Target, a low molecular weight phosphatase family protein: MKKVLFICYGNVARSQMAEAFYNHITDSSDAISAGLLDFTPAKYVHPIKDVIDVMAEEGIDVSQNKVKFLTQDMLDNSEKVYVLCEKDKCPGFLLQSDKVTFWENISDPYQTSVNNFRDKRDLIKERVLSLIKN

Starting binder: SELKALGFDLEEIEETLRSASRKYVEARRKGPGNAAMAKAFVEVFAKFARELLSLDEVLEMIDRNAGELDEDFIKDLKEELKKLQ

All structures and binding changes here were computed by a model that assesses predicted interfaces; none was measured.

## Variant 1: K23R

Binder K23, in helix 2, lay against target D38 and F69. Introduced into the starting binder, K23R produced a predicted gain in binding and was carried into the parent sequence. R23 kept the F69 contact and formed a salt bridge with D38, probably helped by its longer reach and broad charged tip. Binder K30 also paired with target D73, while binder F41 lost most of its packing.

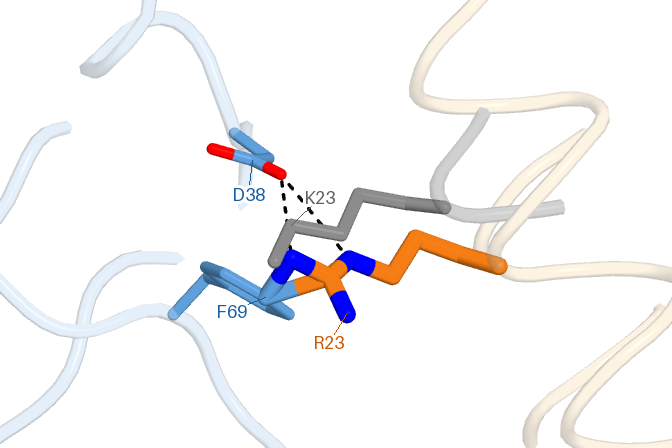
K23R beside target D38 and F69, with the old side chain gray, the new one orange and target residues blue. Only one of the repeated predictions is pictured each time, with dashes for its possible hydrogen bonds; the text goes by what most predictions agree on, which may be fewer bonds.

## Variant 2: F8N, A36G, A40L, E43R

Binder loop residue F8 touched target F39. In helix 3, A36, A40 and E43 covered the target's P91–F93 stretch, with E43 hydrogen-bonding to the G92 backbone. With these four substitutions engineered in, the target was predicted to find the binder a far looser partner. No reliable binding arrangement emerged. Crowding by leucine or a helix weakened by glycine could have contributed, but neither was tested alone.

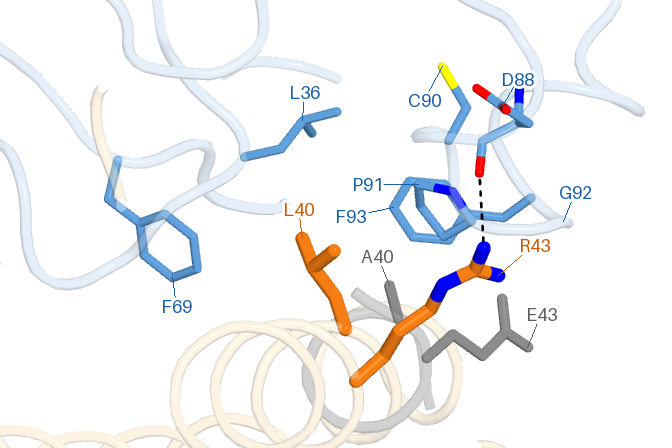
A40L and E43R near target P91, G92 and F93.

## Variant 3: E2A, A5D, E15H, E43D

In binder helix 1, E2 touched target Y9 and sat near the like-charged E86, while A5 packed and hydrogen-bonded with target Y110. Binder E15 met target A42, and binder E43 met P91 and G92. With these substitutions, the binder was expected to bind less tightly. All four new residues made little or no contact. The shorter D43 may have been unable to reach the target backbone.

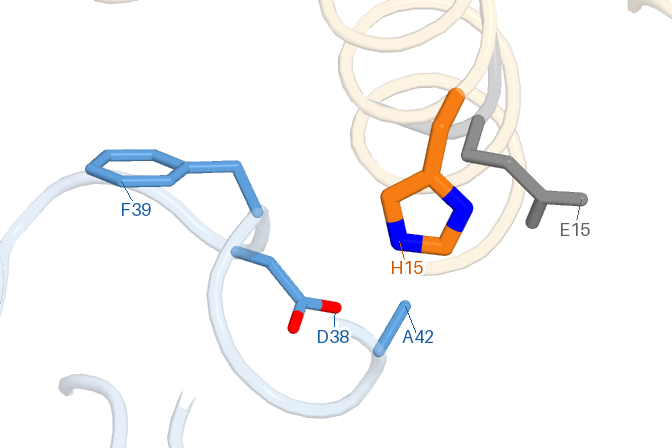
E15H near target D38, F39 and A42.

## Variant 4: E12K, E15D, A36M, F45W

Binder E12 formed a salt bridge with target K43 and, like E15, touched target A42. Binder A36 rested on target F93, and binder F45 grazed L37. Together, the substitutions weakened predicted binding. M36 still reached F93, but D15 and W45 found no steady partner. K12 only brushed K43, plausibly because the two now carried the same charge.

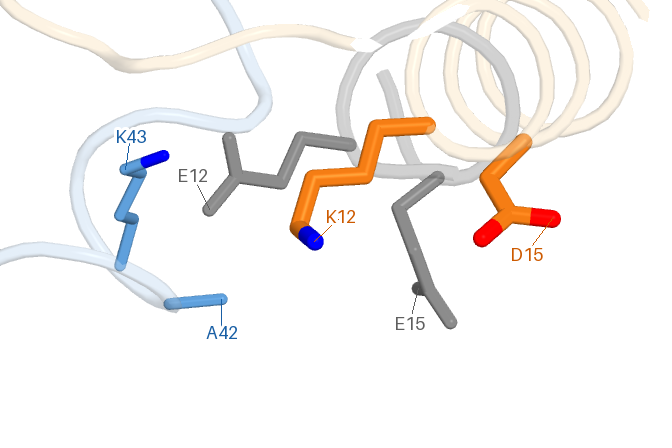
E12K and E15D near target A42 and K43.

## Variant 5: L6N, T16I

Binder L6, in helix 1, contacted target F39 and Y44, while T16, in helix 2, only skimmed target L37–F39. Introduced into the parent sequence, the pair produced a computed gain in binding, and both were kept. I16 packed against F39, whereas N6 merely grazed target Q111. A fully nonpolar side chain probably suited the F39 ring better than threonine, though the two effects could not be separated.

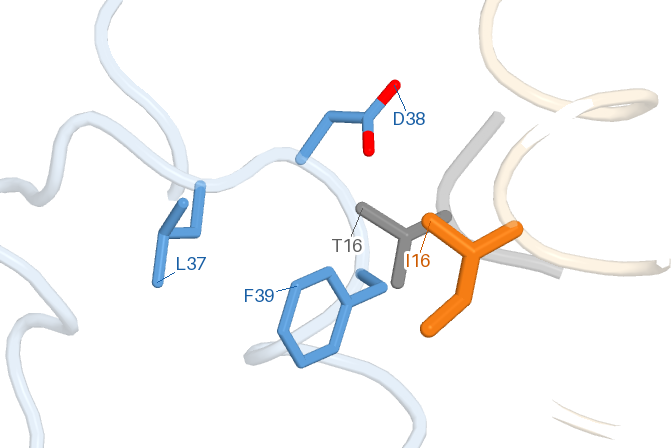
T16I beside target L37, D38 and F39.

## Variant 6: S19A, S21N, F41I, V58A

Binder S19 lightly touched target D38, and S21 and V58 had no steady target contacts. Binder F41, in helix 3, lay against target L36, F69, L70 and F93. Given these substitutions, the binder was predicted to be a tighter partner, and all four joined the parent sequence.

N21, I41 and A58 made no steady contact, but A19 packed against target D38 and P41. Binder I16 extended its contacts to target L37 and P41, and R23 hydrogen-bonded to the target's L36 backbone. Removing the F41 ring may have let helix 2 settle closer, aided by a small, helix-favoring alanine at 19.

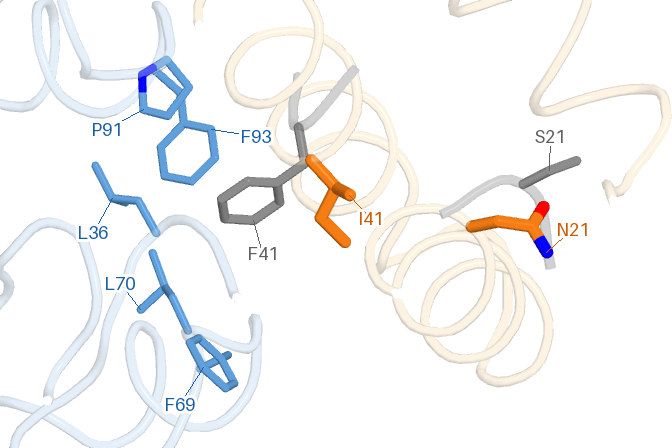
F41I and S21N, shown with target L36, F69, L70, P91 and F93.

## Variant 7: M37Y, A40W, E43H, F48L

Along binder helix 3, M37 covered target L70–Q72 and F93, A40 and E43 sat at P91–F93, and F48 touched L37. With these substitutions, the binder was expected to bind less tightly. It docked differently: Y37 hydrogen-bonded to the target's L70 backbone, W40 spread onto L36, F69 and L70, L48 met F39, and H43 lost contact. The large rings may have won their contacts by displacing the helix.

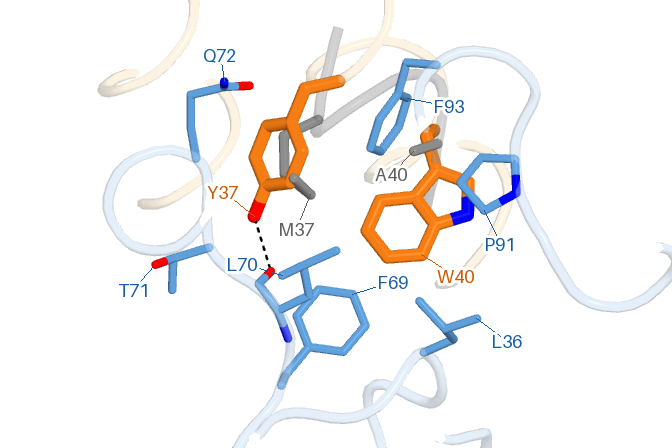
M37Y and A40W among target L36, F69, L70, Q72 and F93.

## Variant 8: A40S, E51Y

Binder A40 rested on target P91 and F93, and binder E51 formed a salt bridge with target K89. These substitutions weakened modelled binding. S40 kept both neighbors, but Y51 had no steady partner, and binder R23 traded its backbone hydrogen bonds for target D38. The lost K89 pairing, or a hydroxyl against nonpolar rings, could account for the decline.

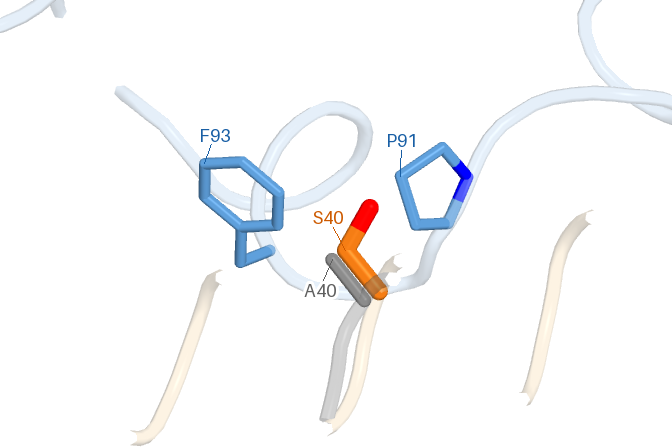
A40S beside target P91 and F93.

## Variant 9: I16L, M37G, K47N, E51D

Binder I16 contacted target L37, F39 and P41, and binder M37 covered L70–Q72 and F93. Binder K47 hydrogen-bonded to the target backbone at D88 and C90, while E51 paired with K89. Introduced together, the substitutions produced a large predicted loss in binding.

The binder shifted, with L16 touching target F39 and A42. D51 preserved the salt bridge, but G37 lost contact and N47 barely reached D88. Shortening two well-connected side chains probably loosened helix 3.

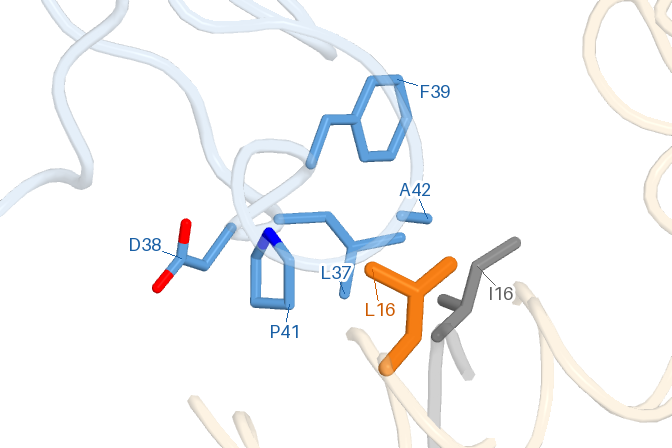
I16L near target L37, F39, P41 and A42.

## Variant 10: K30Y

Binder K30, in helix 2, formed a salt bridge with target D73. With K30Y engineered in, the target was predicted to find the binder a looser partner. The uncharged tyrosine made no steady contact, suggesting that the charge pair had been useful.

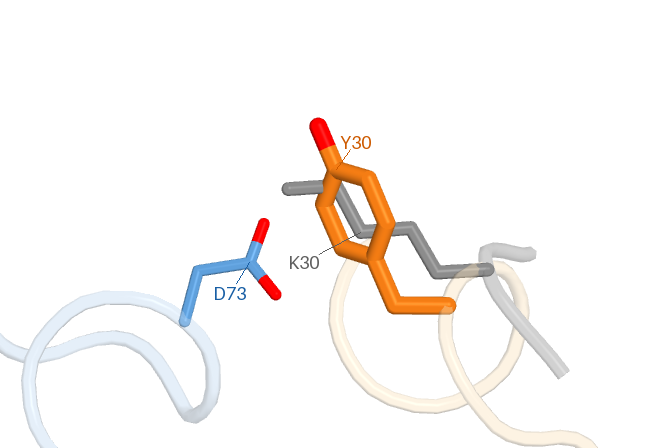
K30Y near target D73.

## Variant 11: F8Y, G33S, M37N, F48S

Binder F8 and F48 touched target F39 and L37, respectively. Binder loop residue G33 grazed target Q72, and M37 covered the L70–Q72 and F93 patch. With these substitutions, the binder was expected to bind far less tightly. The model could not place it with confidence. Small polar residues at 37 and 48 may have removed too much hydrophobic surface.

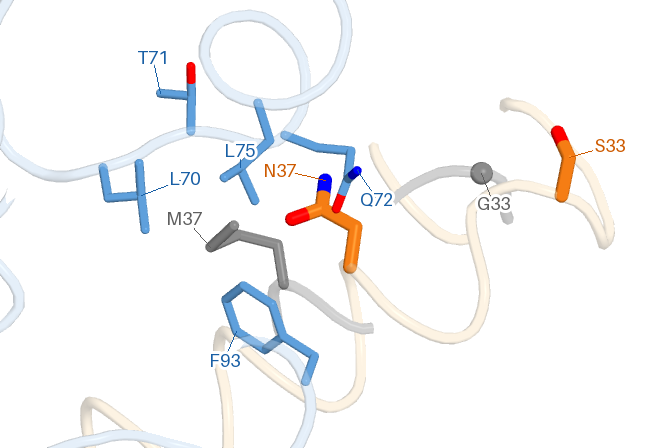
M37N and G33S near target L70, T71, Q72 and F93.

## Variant 12: V44W

Binder V44, in the middle of helix 3, nestled among target L36, L37 and P91. V44W greatly weakened predicted binding. W44 touched target L36, L70 and P91, but the binder shifted, and its E43 lost the hydrogen bond to target G92. Tryptophan was probably too large for the space valine had filled.

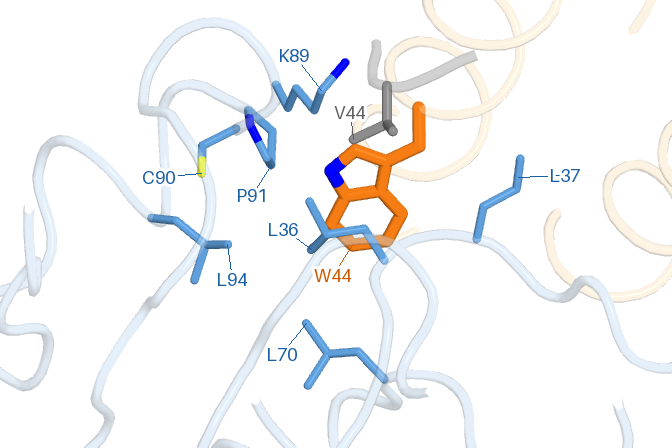
V44W among target L36, L37, L70 and P91.

## Variant 13: R23I

Binder R23 hydrogen-bonded to the target backbone at L36 and L70 and lay against F69. Introduced into the parent sequence, R23I produced a large computed loss in binding. I23 still touched F69, but the binder moved. Isoleucine has no side-chain hydrogen-bond donors, so arginine's links to the two target loops had likely anchored helix 2.

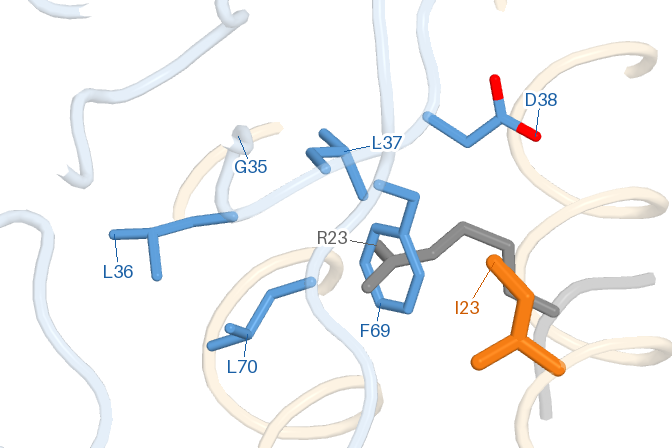
R23I near target L36, D38, F69 and L70.

## Variant 14: E15F, I16F, R23W, N34T

Binder E15 and N34 grazed target P41 and Q72, respectively. Binder I16 contacted target L37, F39 and P41, and R23 bridged the L36 and L70 backbones. Given these substitutions, the binder was predicted to be a far looser partner.

It shifted, and each new residue found target contacts: F15 with A42, F16 with F39, W23 with D38 and F69, and T34 with Q72. This packing apparently could not replace arginine's hydrogen bonds and the earlier fit of helix 2.

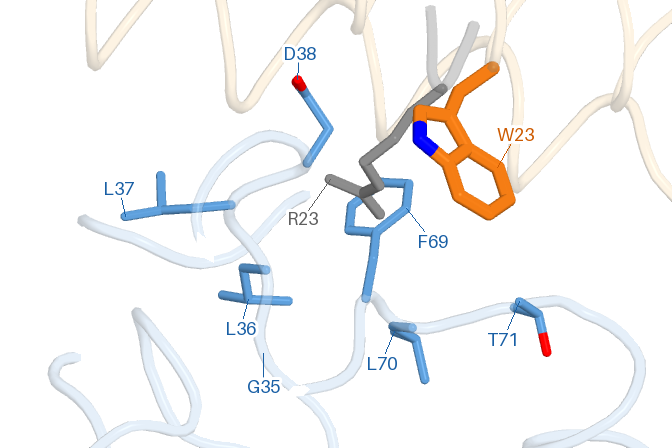
R23W near target L36, D38, F69 and L70.

## Variant 15: I16T, R23F, M37R, A40M

Binder I16 and R23 held helix 2 against the target's L36–P41 loop, while M37 and A40 flanked target F93. With these substitutions, the binder was expected to bind far less tightly. No dependable placement was found. Losing R23 had been costly alone and probably contributed here, leaving the other effects unresolved.

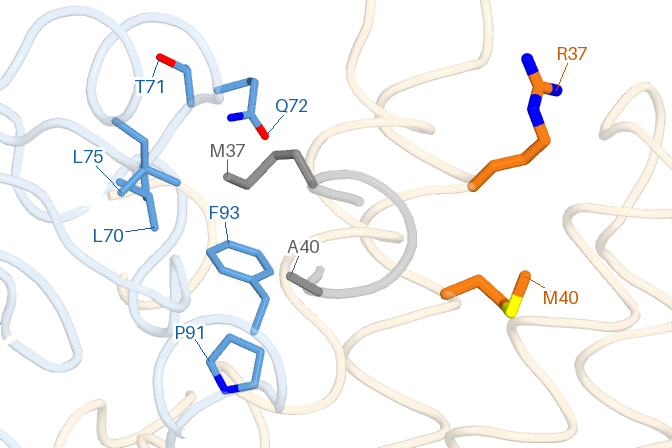
M37R and A40M, laid onto the parent's pose, near target L70, Q72, P91 and F93.

## Variant 16: K47I

Binder K47, in helix 3, lay along target K89 and hydrogen-bonded to the D88 and C90 backbones. K47I weakened predicted binding. I47 retained the K89 contact but neither hydrogen bond, suggesting that this target loop favored lysine's amino group over packing alone.

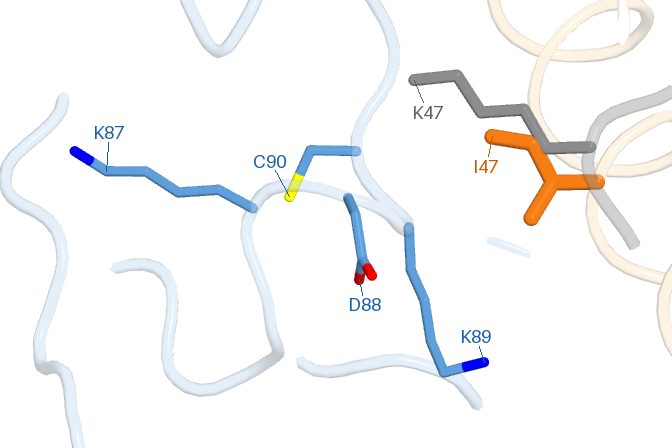
K47I near target D88, K89 and C90.

## Final design

Variant 6 was the best overall and was predicted to bind far better than the starting binder, with a confidently modelled interface. It carried L6N, T16I, S19A, S21N, K23R, F41I and V58A.

Final binder: SELKANGFDLEEIEEILRAANRRYVEARRKGPGNAAMAKAIVEVFAKFARELLSLDEALEMIDRNAGELDEDFIKDLKEELKKLQ

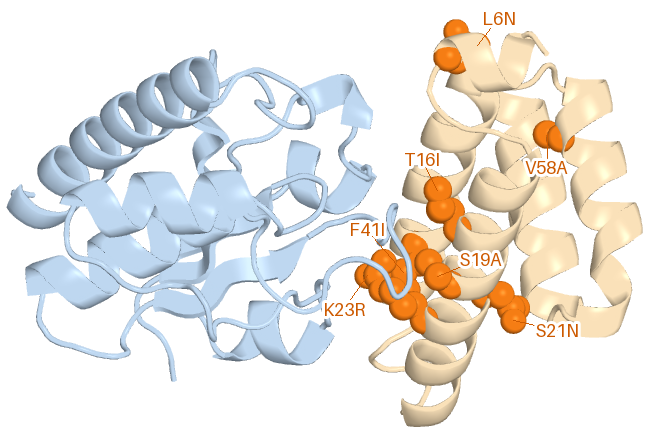
The final complex, with the target pale blue, the binder pale orange and side chains that differ from the start as orange spheres.

The predictions favored binder helices 2 and 3 laid across the target's loops. Single substitutions gave the clearest evidence, supporting arginine at binder position 23 for the target's L36 and L70 backbones and a compact hydrophobic residue at 44 for L36, L37 and P91. They also supported lysine at 47 for the target's D88 and C90 backbones, and a positive charge at 30 for D73.

Evidence for the other binder positions came from combined substitutions. It favored isoleucine at 16 and alanine at 19 along target L37–P41, methionine at 37 and alanine at 40 around F93, glutamate at 43 for the G92 backbone, and an acid at 51 for K89. Binder F8, F45 and F48 supplied nonpolar cover for target F39 and L37, while position 41 did not need a ring.

The predictions argued against bulky rings in the close-fitting sites at binder positions 40 and 44, against stripping hydrophobic surface from helix 3, and against trading the hydrogen bonds of R23 or K47 for packing alone.